The target is an archaeal DIX domain-containing protein: MIEEINFKLEQLGEYVSTLREYQPCDIEDIKNNRTLRGAVERYMEISLACMIDICEMIISSEKLRRPDTYREVILILGKHDILPQEFAKKLAPAAGLRNVLVHMYADIDLEKLYSHLQNDIDDLELFAEYVAKYLVSKYE

The starting binder is a nanobody, numbered sequentially along its chain: EVQLVESGGGLVQAGGSLGLSCSASGLTDPPYRMGWYRQAPGKQREFVARILLVGYIKYADTVKGRFTISRDNAKNTVYLQMNSLKPEDTAVYYCSSSEAFSPPYWGQGTLVTVSS

The two are predicted to dock like this:
Amino acid sequence: MIEEINFKLEQLGEYVSTLREYQPCDIEDIKNNRTLRGAVERYMEISLACMIDICEMIISSEKLRRPDTYREVILILGKHDILPQEFAKKLAPAAGLRNVLVHMYADIDLEKLYSHLQNDIDDLELFAEYVAKYLVSKYE
Amino acid sequence: EVQLVESGGGLVQAGGSLGLSCSASGLTDPPYRMGWYRQAPGKQREFVARILLVGYIKYADTVKGRFTISRDNAKNTVYLQMNSLKPEDTAVYYCSSSEAFSPPYWGQGTLVTVSS
């Protein structure tokens, strides 16, 4: 279980690193370069999915109450101090973005996609750091 | 409705210092993310600094060591202390505020002019 969670954390770190390589672009690059746009969309989608998977793996491993929504998946980690509570509350809406990217990615607002690339990928890194810290403290 | 109001812009000599502030109104809770961007004439708006509610801070490479961002959550205010100013720092500085994975709100901007 911890080995599987650590593998997912490594994957998330690689996805975030790839997204950071795209950050130097500007909004016109996103609008005019469909290969770059597709890459940003895809890596954002799989990063969010990876984050949710990690949350679900922790919930199962810790035998916590299984939530009904992806939003609650993130919130329950805050309830149990796996993530800081305010961070979990602020991060929980990311579950909505994952659903949009998975089901209706052709309709995503390019201005919003660019904003996510520039502003939100640090949140994914912080999530990974908090989870890694929790795992170390639990299995010392 | 969230409103951001910048202040502190002005004219300053190269090597000088200037402090910007930005107050957010229309919020019930402290914003998750506050930050500063700037736009020089004919250039794209570029990232300067951001600070998260949990204390994480990021700077653009061009301002590291010279600029310091801080926030006062009780006042929903973000500050940018700019030291060792250069002519290339001349721009309109915009305050931003956003929740995680949400579009930012923007202020109207405050002009900073650094003369040589």

All structures and outcomes here are predicted rather than measured, so real binding may differ.

## Trial 1: Asp29

Does changing the binder's aspartate 29 to threonine make a stronger predicted binder than the starting design, our first baseline? No, a weaker one. Asp29, in CDR1, only grazes the target's Lys90, but its negative charge may provide an attraction that neutral threonine cannot.

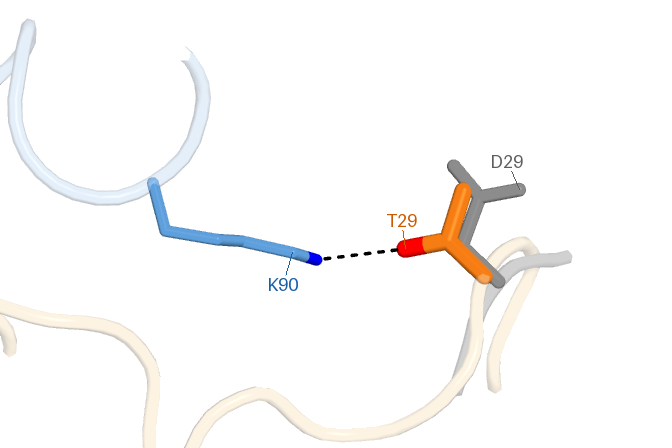
Aspartate 29 to threonine beside target Lys90, with the old side chain gray, the new one orange and target residues blue. The close-ups each come from a single predicted structure, whose polar contacts are dashed; the text goes by what most predictions agree on, which may be fewer bonds.

## Trial 2: Tyr32

Is predicted binding lost with tyrosine 32 to aspartate? Yes, it declines sharply. This CDR1 ring rests against target Phe87, Lys90 and Asp123 and hydrogen-bonds to Asp123. Aspartate removes the ring and probably repels that acidic neighbour.

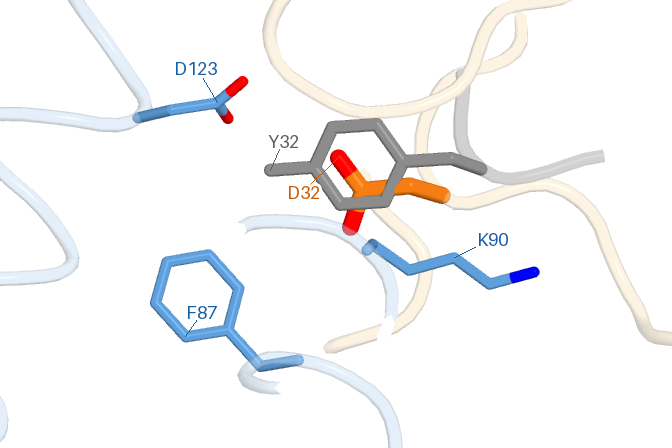
Aspartate replacing tyrosine 32, near target Phe87, Lys90 and Asp123.

## Trial 3: Tyr32 and Tyr56

Is tyrosine 32 to arginine, with tyrosine 56 to aspartate, predicted to strengthen binding? No, it appears to weaken it. Both rings go, including the one in CDR2 that lies against target Asp122 and Leu126. Aspartate may be repelled there, but the variant has no reliable placement, and neither substitution can be singled out.

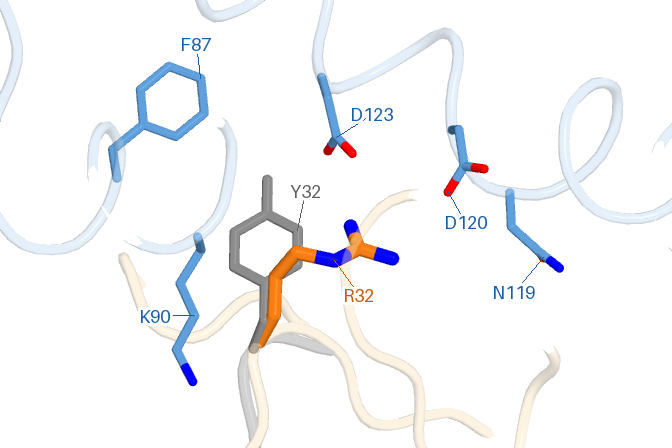
Tyrosine 32 to arginine, overlaid on the baseline pose near target Phe87, Lys90 and Asp123.

## Trial 4: Asp29 and Tyr56

Do aspartate 29 to glutamate and tyrosine 56 to arginine make a stronger predicted binder? Yes, and both enter the baseline. The longer glutamate forms salt bridges with target Lys89 and Lys90, while Arg56 trades the tyrosine's packing for a salt bridge with target Glu129. Together, these charge pairs seem to outweigh the loss of binder Arg50's hydrogen bonds to target Gln118 and Asn119.

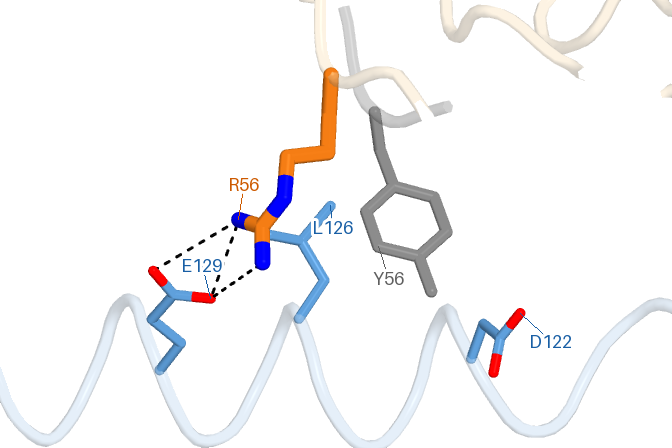
Tyrosine 56 to arginine, with target Asp122, Leu126 and Glu129.

## Trial 5: Arg50 and Phe101

Is modelled binding lost with arginine 50 to asparagine and phenylalanine 101 to histidine? Yes, it falls steeply. Arg50, in CDR2, forms a salt bridge with target Asp122. Phe101, in CDR3, fills a largely hydrophobic pocket that includes target Leu48, Leu91, Ala94, Leu97 and Leu124. Losing the charge, putting a polar ring in the pocket, or both could be responsible.

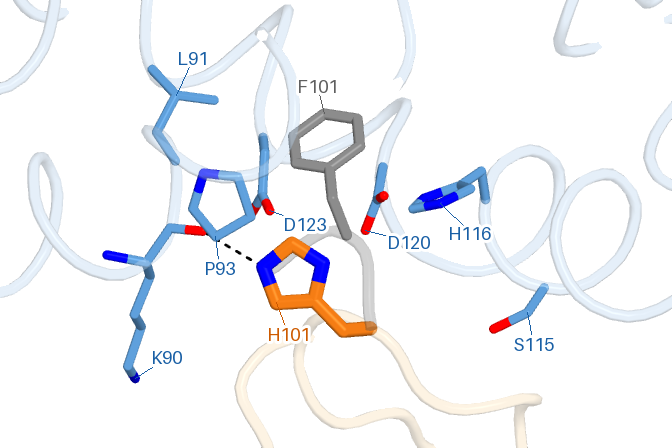
Phenylalanine 101 to histidine, near target Leu91, His116 and Asp120.

## Trial 6: Phe101 and Ser102

Is phenylalanine 101 to isoleucine, with serine 102 to tyrosine, predicted to strengthen binding? No, binding appears far weaker. Branched isoleucine may fill the pocket less well than a flat ring. Ser102 only brushes target Ser115, His116 and Asp120, and tyrosine may be too bulky there.

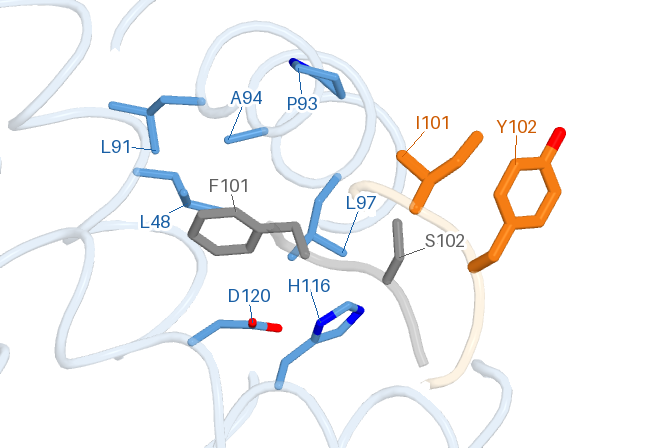
Phenylalanine 101 to isoleucine and serine 102 to tyrosine, overlaid on the baseline pose near target Leu48, Leu97 and His116.

## Trial 7: Leu53 and Phe101

Do leucine 53 to tyrosine and phenylalanine 101 to leucine give a stronger computed binder? No, a much weaker one. Leu53, in CDR2, scarcely reaches target Glu86 and Lys90, whereas Phe101 is well enclosed. Underfilling the pocket is a plausible cause, though the new tyrosine may contribute.

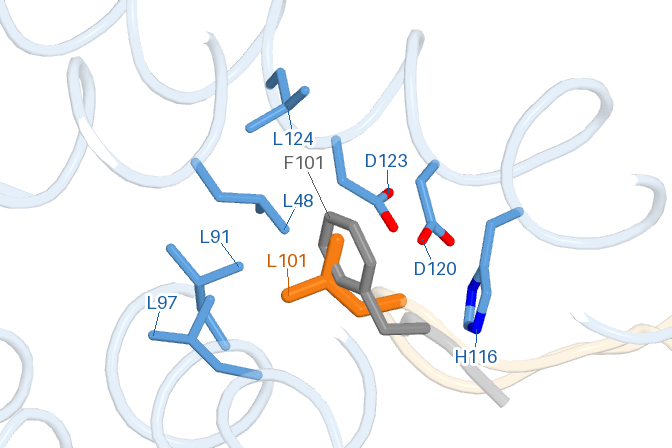
Phenylalanine 101 to leucine, among target Leu48, Leu91, Leu97 and Leu124.

## Trial 8: Tyr32 and Phe101

Is predicted binding lost with tyrosine 32 to glutamine and phenylalanine 101 to arginine? Yes, it drops heavily. The ring against target Phe87 disappears, and the hydrophobic pocket is offered a charge that is probably costly to bury.

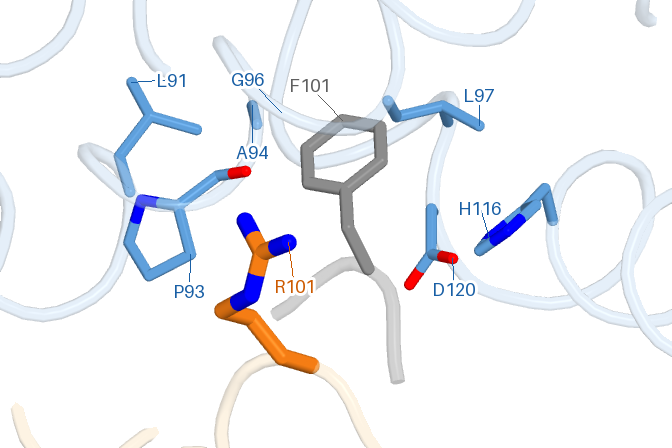
Phenylalanine 101 to arginine, overlaid on the baseline pose near target Leu91, Ala94 and Leu97.

## Trial 9: Ala100

Is the alanine 100 to serine variant predicted to bind more strongly? Yes, it appears to, and it becomes the baseline. This CDR3 alanine makes only glancing contact with target Lys90, Asp120 and Asp123. Serine adds a hydrogen bond to Asp123 with little extra bulk, which likely explains the gain. Binder Arg56 also settles against target Leu126.

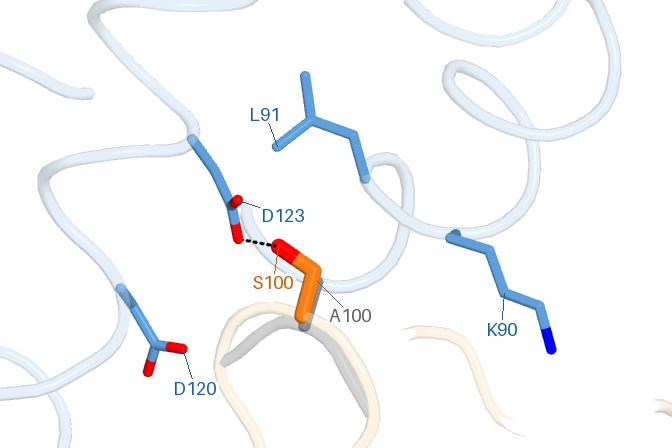
Alanine 100 to serine, with target Lys90, Leu91, Asp120 and Asp123.

## Trial 10: Tyr32 and Pro103

Do tyrosine 32 to proline and proline 103 to glycine make a stronger modelled binder? No, a far weaker one. Proline at 32 removes the aromatic packing and may distort CDR1. Glycine removes the side chain that leans on target Lys112 and may loosen CDR3.

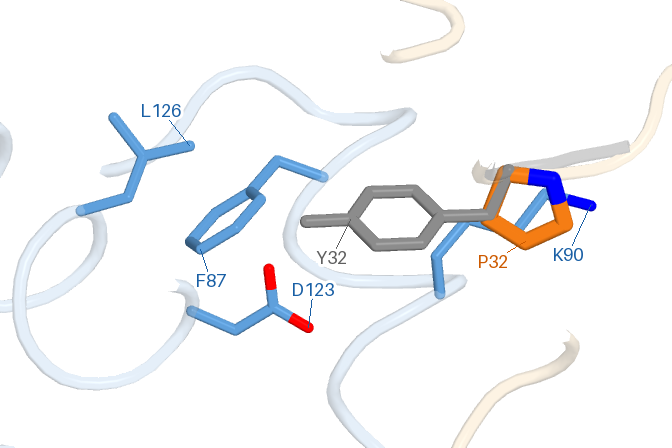
Tyrosine 32 to proline, overlaid on the baseline pose near target Phe87, Lys90 and Asp123.

## Trial 11: Pro30 and Phe101

Is binding expected to suffer with proline 30 to phenylalanine and phenylalanine 101 to tyrosine? Yes, severely. Pro30's backbone hydrogen-bonds to target Lys90, and replacing proline may reshape that stretch of CDR1. Tyrosine keeps the ring at 101 but brings a hydroxyl that the pocket may not accommodate.

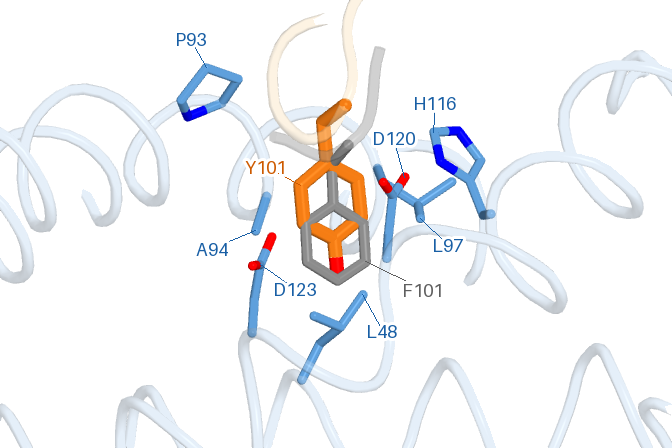
Phenylalanine 101 to tyrosine, near target Leu48, Ala94 and Leu97.

## Trial 12: Tyr32 and Ser100

Is tyrosine 32 to leucine, with serine 100 to proline, predicted to tighten binding? No, binding appears much weaker. Both old side chains hydrogen-bond to target Asp123, and neither new one can. Leucine also lacks a flat face for target Phe87, while proline may strain CDR3.

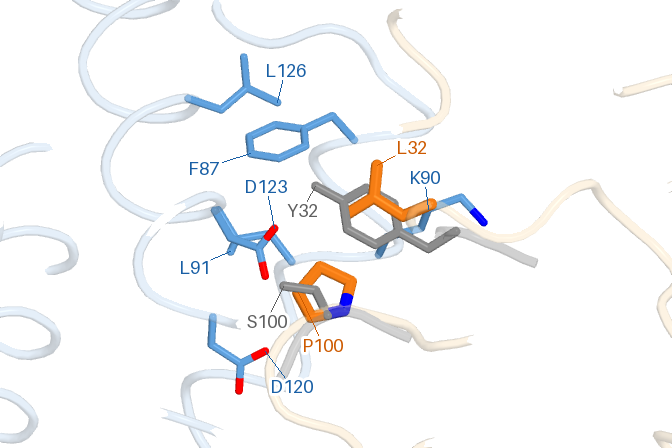
Serine 100 to proline and tyrosine 32 to leucine, around target Phe87, Lys90 and Asp123.

## Trial 13: Pro103

Does proline 103 to glycine alone make a stronger predicted binder? No, a much weaker one. Packing against target Lys112 gives way to a faint contact with Ser115, and binder Arg33 stops packing against target Asn119. So large a penalty suggests that loop flexibility also matters, and this substitution could by itself account for trial 10.

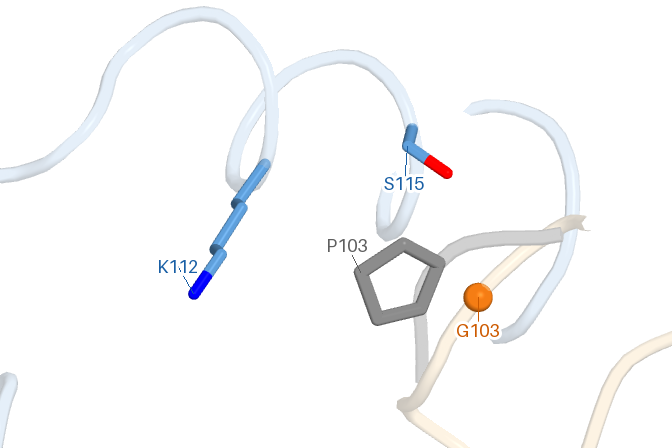
Proline 103 to glycine, beside target Lys112 and Ser115.

## Trial 14: Arg56

Is computed binding lost with arginine 56 to methionine? Yes, it declines greatly. Arg56 lies along target Leu126 and pairs with Glu129. Methionine could offer similar packing but no salt bridge, which points to the charge as important.

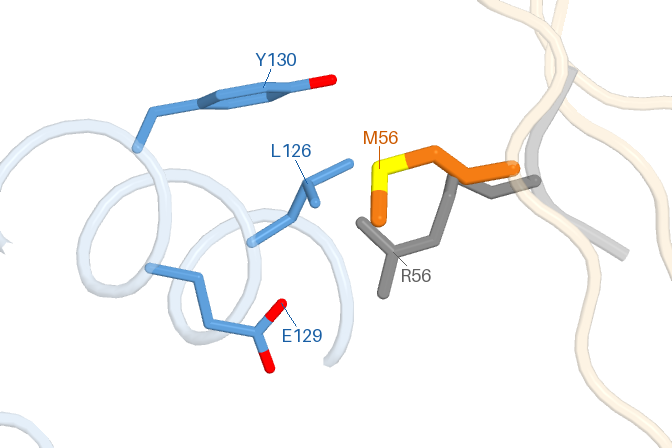
Arginine 56 to methionine, with target Leu126, Glu129 and Tyr130.

## Trial 15: Tyr32 and Pro103

Is tyrosine 32 to phenylalanine, with proline 103 to tyrosine, predicted to strengthen binding? Yes, it appears to, and both join the baseline. Phe32 loses the hydrogen bond but still packs against target Phe87, Lys90 and Asp123, suggesting that the ring matters more than the hydroxyl. Tyr103 spreads across target Glu111, Lys112 and Ser115, although binder Arg33 loses its packing with target Asn119. Either substitution could supply the gain.

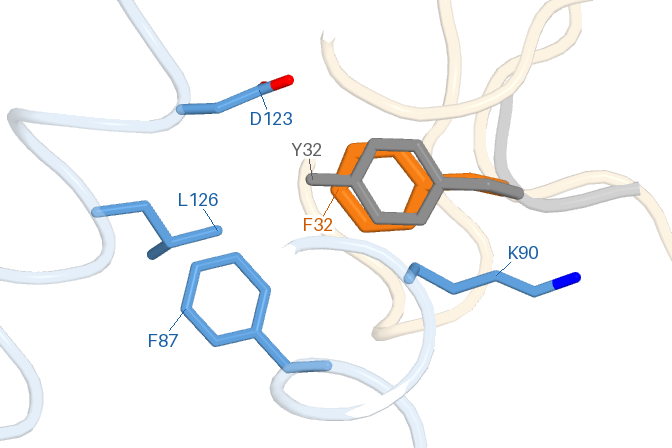
Tyrosine 32 to phenylalanine, with target Phe87, Lys90, Asp123 and Leu126.

## Trial 16: Arg33 and Leu52

Do arginine 33 to lysine and leucine 52 to phenylalanine make a stronger modelled binder? Yes, and the baseline takes both. In CDR1, Lys33 keeps the salt bridges to target Asp120 and Asp123 and the hydrogen bond to Asn119's backbone, and adds packing against Asp123. In CDR2, Phe52 presses on target Asp122, Asp123 and Leu126, perhaps filling space that leucine leaves open.

Binder Arg50 gains contacts with target Gln118 and Asn119, as does binder Lys58 with target Asp122. Tyr103, however, loses its packing against target Glu111 and Lys112.

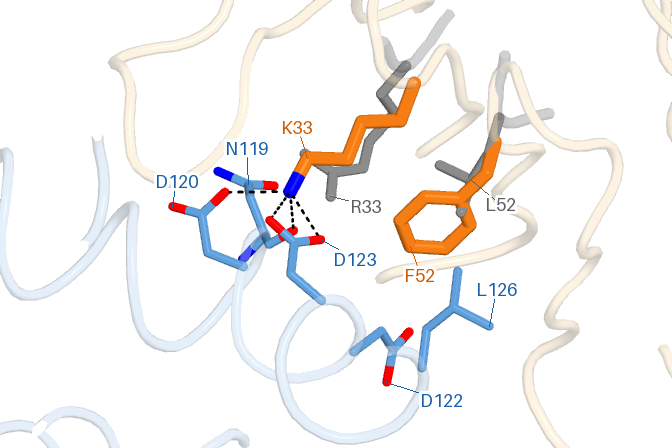
Arginine 33 to lysine and leucine 52 to phenylalanine, near target Asp120, Asp122, Asp123 and Leu126.

## Trial 17: Leu53 and Tyr103

Is predicted binding lost with leucine 53 to phenylalanine and tyrosine 103 to asparagine? No, it is roughly preserved, and the baseline stays. Phe53 extends leucine's packing on target Lys90 to Glu86 and Phe87, but binder Val54 and Glu99 lose their packing on Phe87 and Lys90, respectively. Asn103 gives up target Ser115 and only skims Lys112. The gains and losses may cancel.

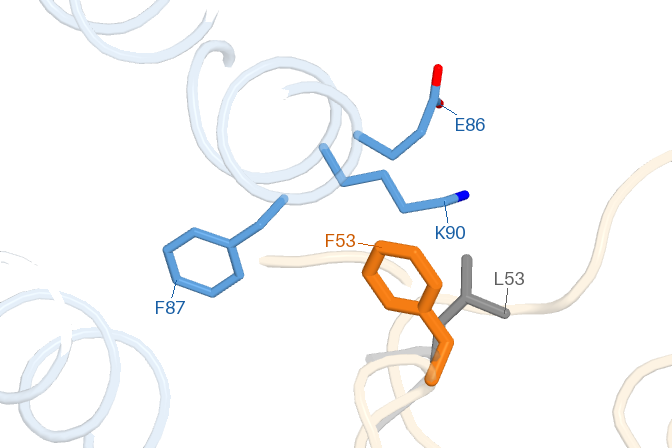
Leucine 53 to phenylalanine, beside target Glu86, Phe87 and Lys90.

## Trial 18: Leu53 and Ser102

Is leucine 53 to phenylalanine, with serine 102 to tryptophan, predicted to strengthen binding? No, binding appears far weaker. Since Phe53 is tolerated in trial 17, tryptophan is the likelier cause. Ser102 lightly touches target His116 and Asp120, and a large ring here may push neighbouring Phe101 from its pocket.

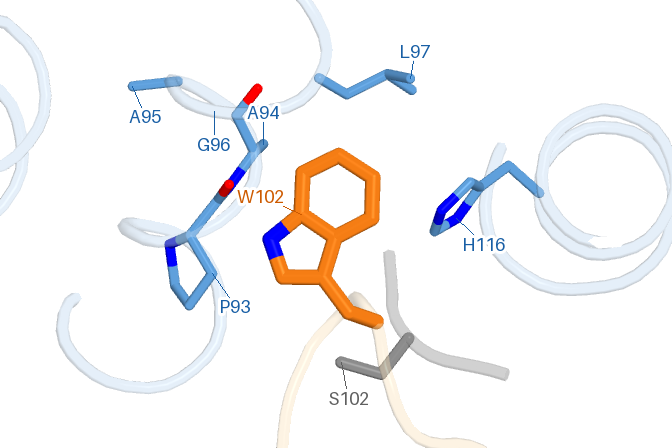
Serine 102 to tryptophan, near target Pro93, Ala94, Leu97 and His116.

## What the predictions favor

The best design comes from trial 16 and is predicted to bind far better than the start: EVQLVESGGGLVQAGGSLGLSCSASGLTEPPFKMGWYRQAPGKQREFVARIFLVGRIKYADTVKGRFTISRDNAKNTVYLQMNSLKPEDTAVYYCSSSESFSYPYWGQGTLVTVSS

It carries Glu29, Phe32, Lys33, Phe52, Arg56, Ser100 and Tyr103 as its substitutions.

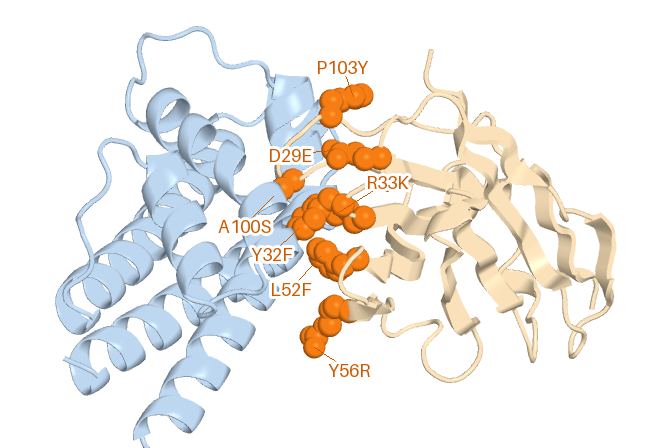
The final complex, with the target pale blue, the binder pale orange and side chains that differ from the start as orange spheres.

The predictions favor phenylalanine at binder position 101, in the target's hydrophobic pocket, and an aromatic ring at 32, against target Phe87 and Lys90. Every variant replacing Phe101 fares much worse, though each carries a second substitution. Rings at 52 and 103 also suit the surface, although neither is tested alone.

Around this core, the predictions favor complementary charge: positive side chains at 33, 50 and 56 facing target Asp120, Asp122, Asp123 and Glu129, and glutamate at 29 facing target Lys90. Position 100 benefits from serine's small hydrogen-bonding side chain. The predictions argue against neutralizing 29 or 56, losing the aromatic ring at 32, placing glycine at 103 and, less certainly, adding bulk at 102.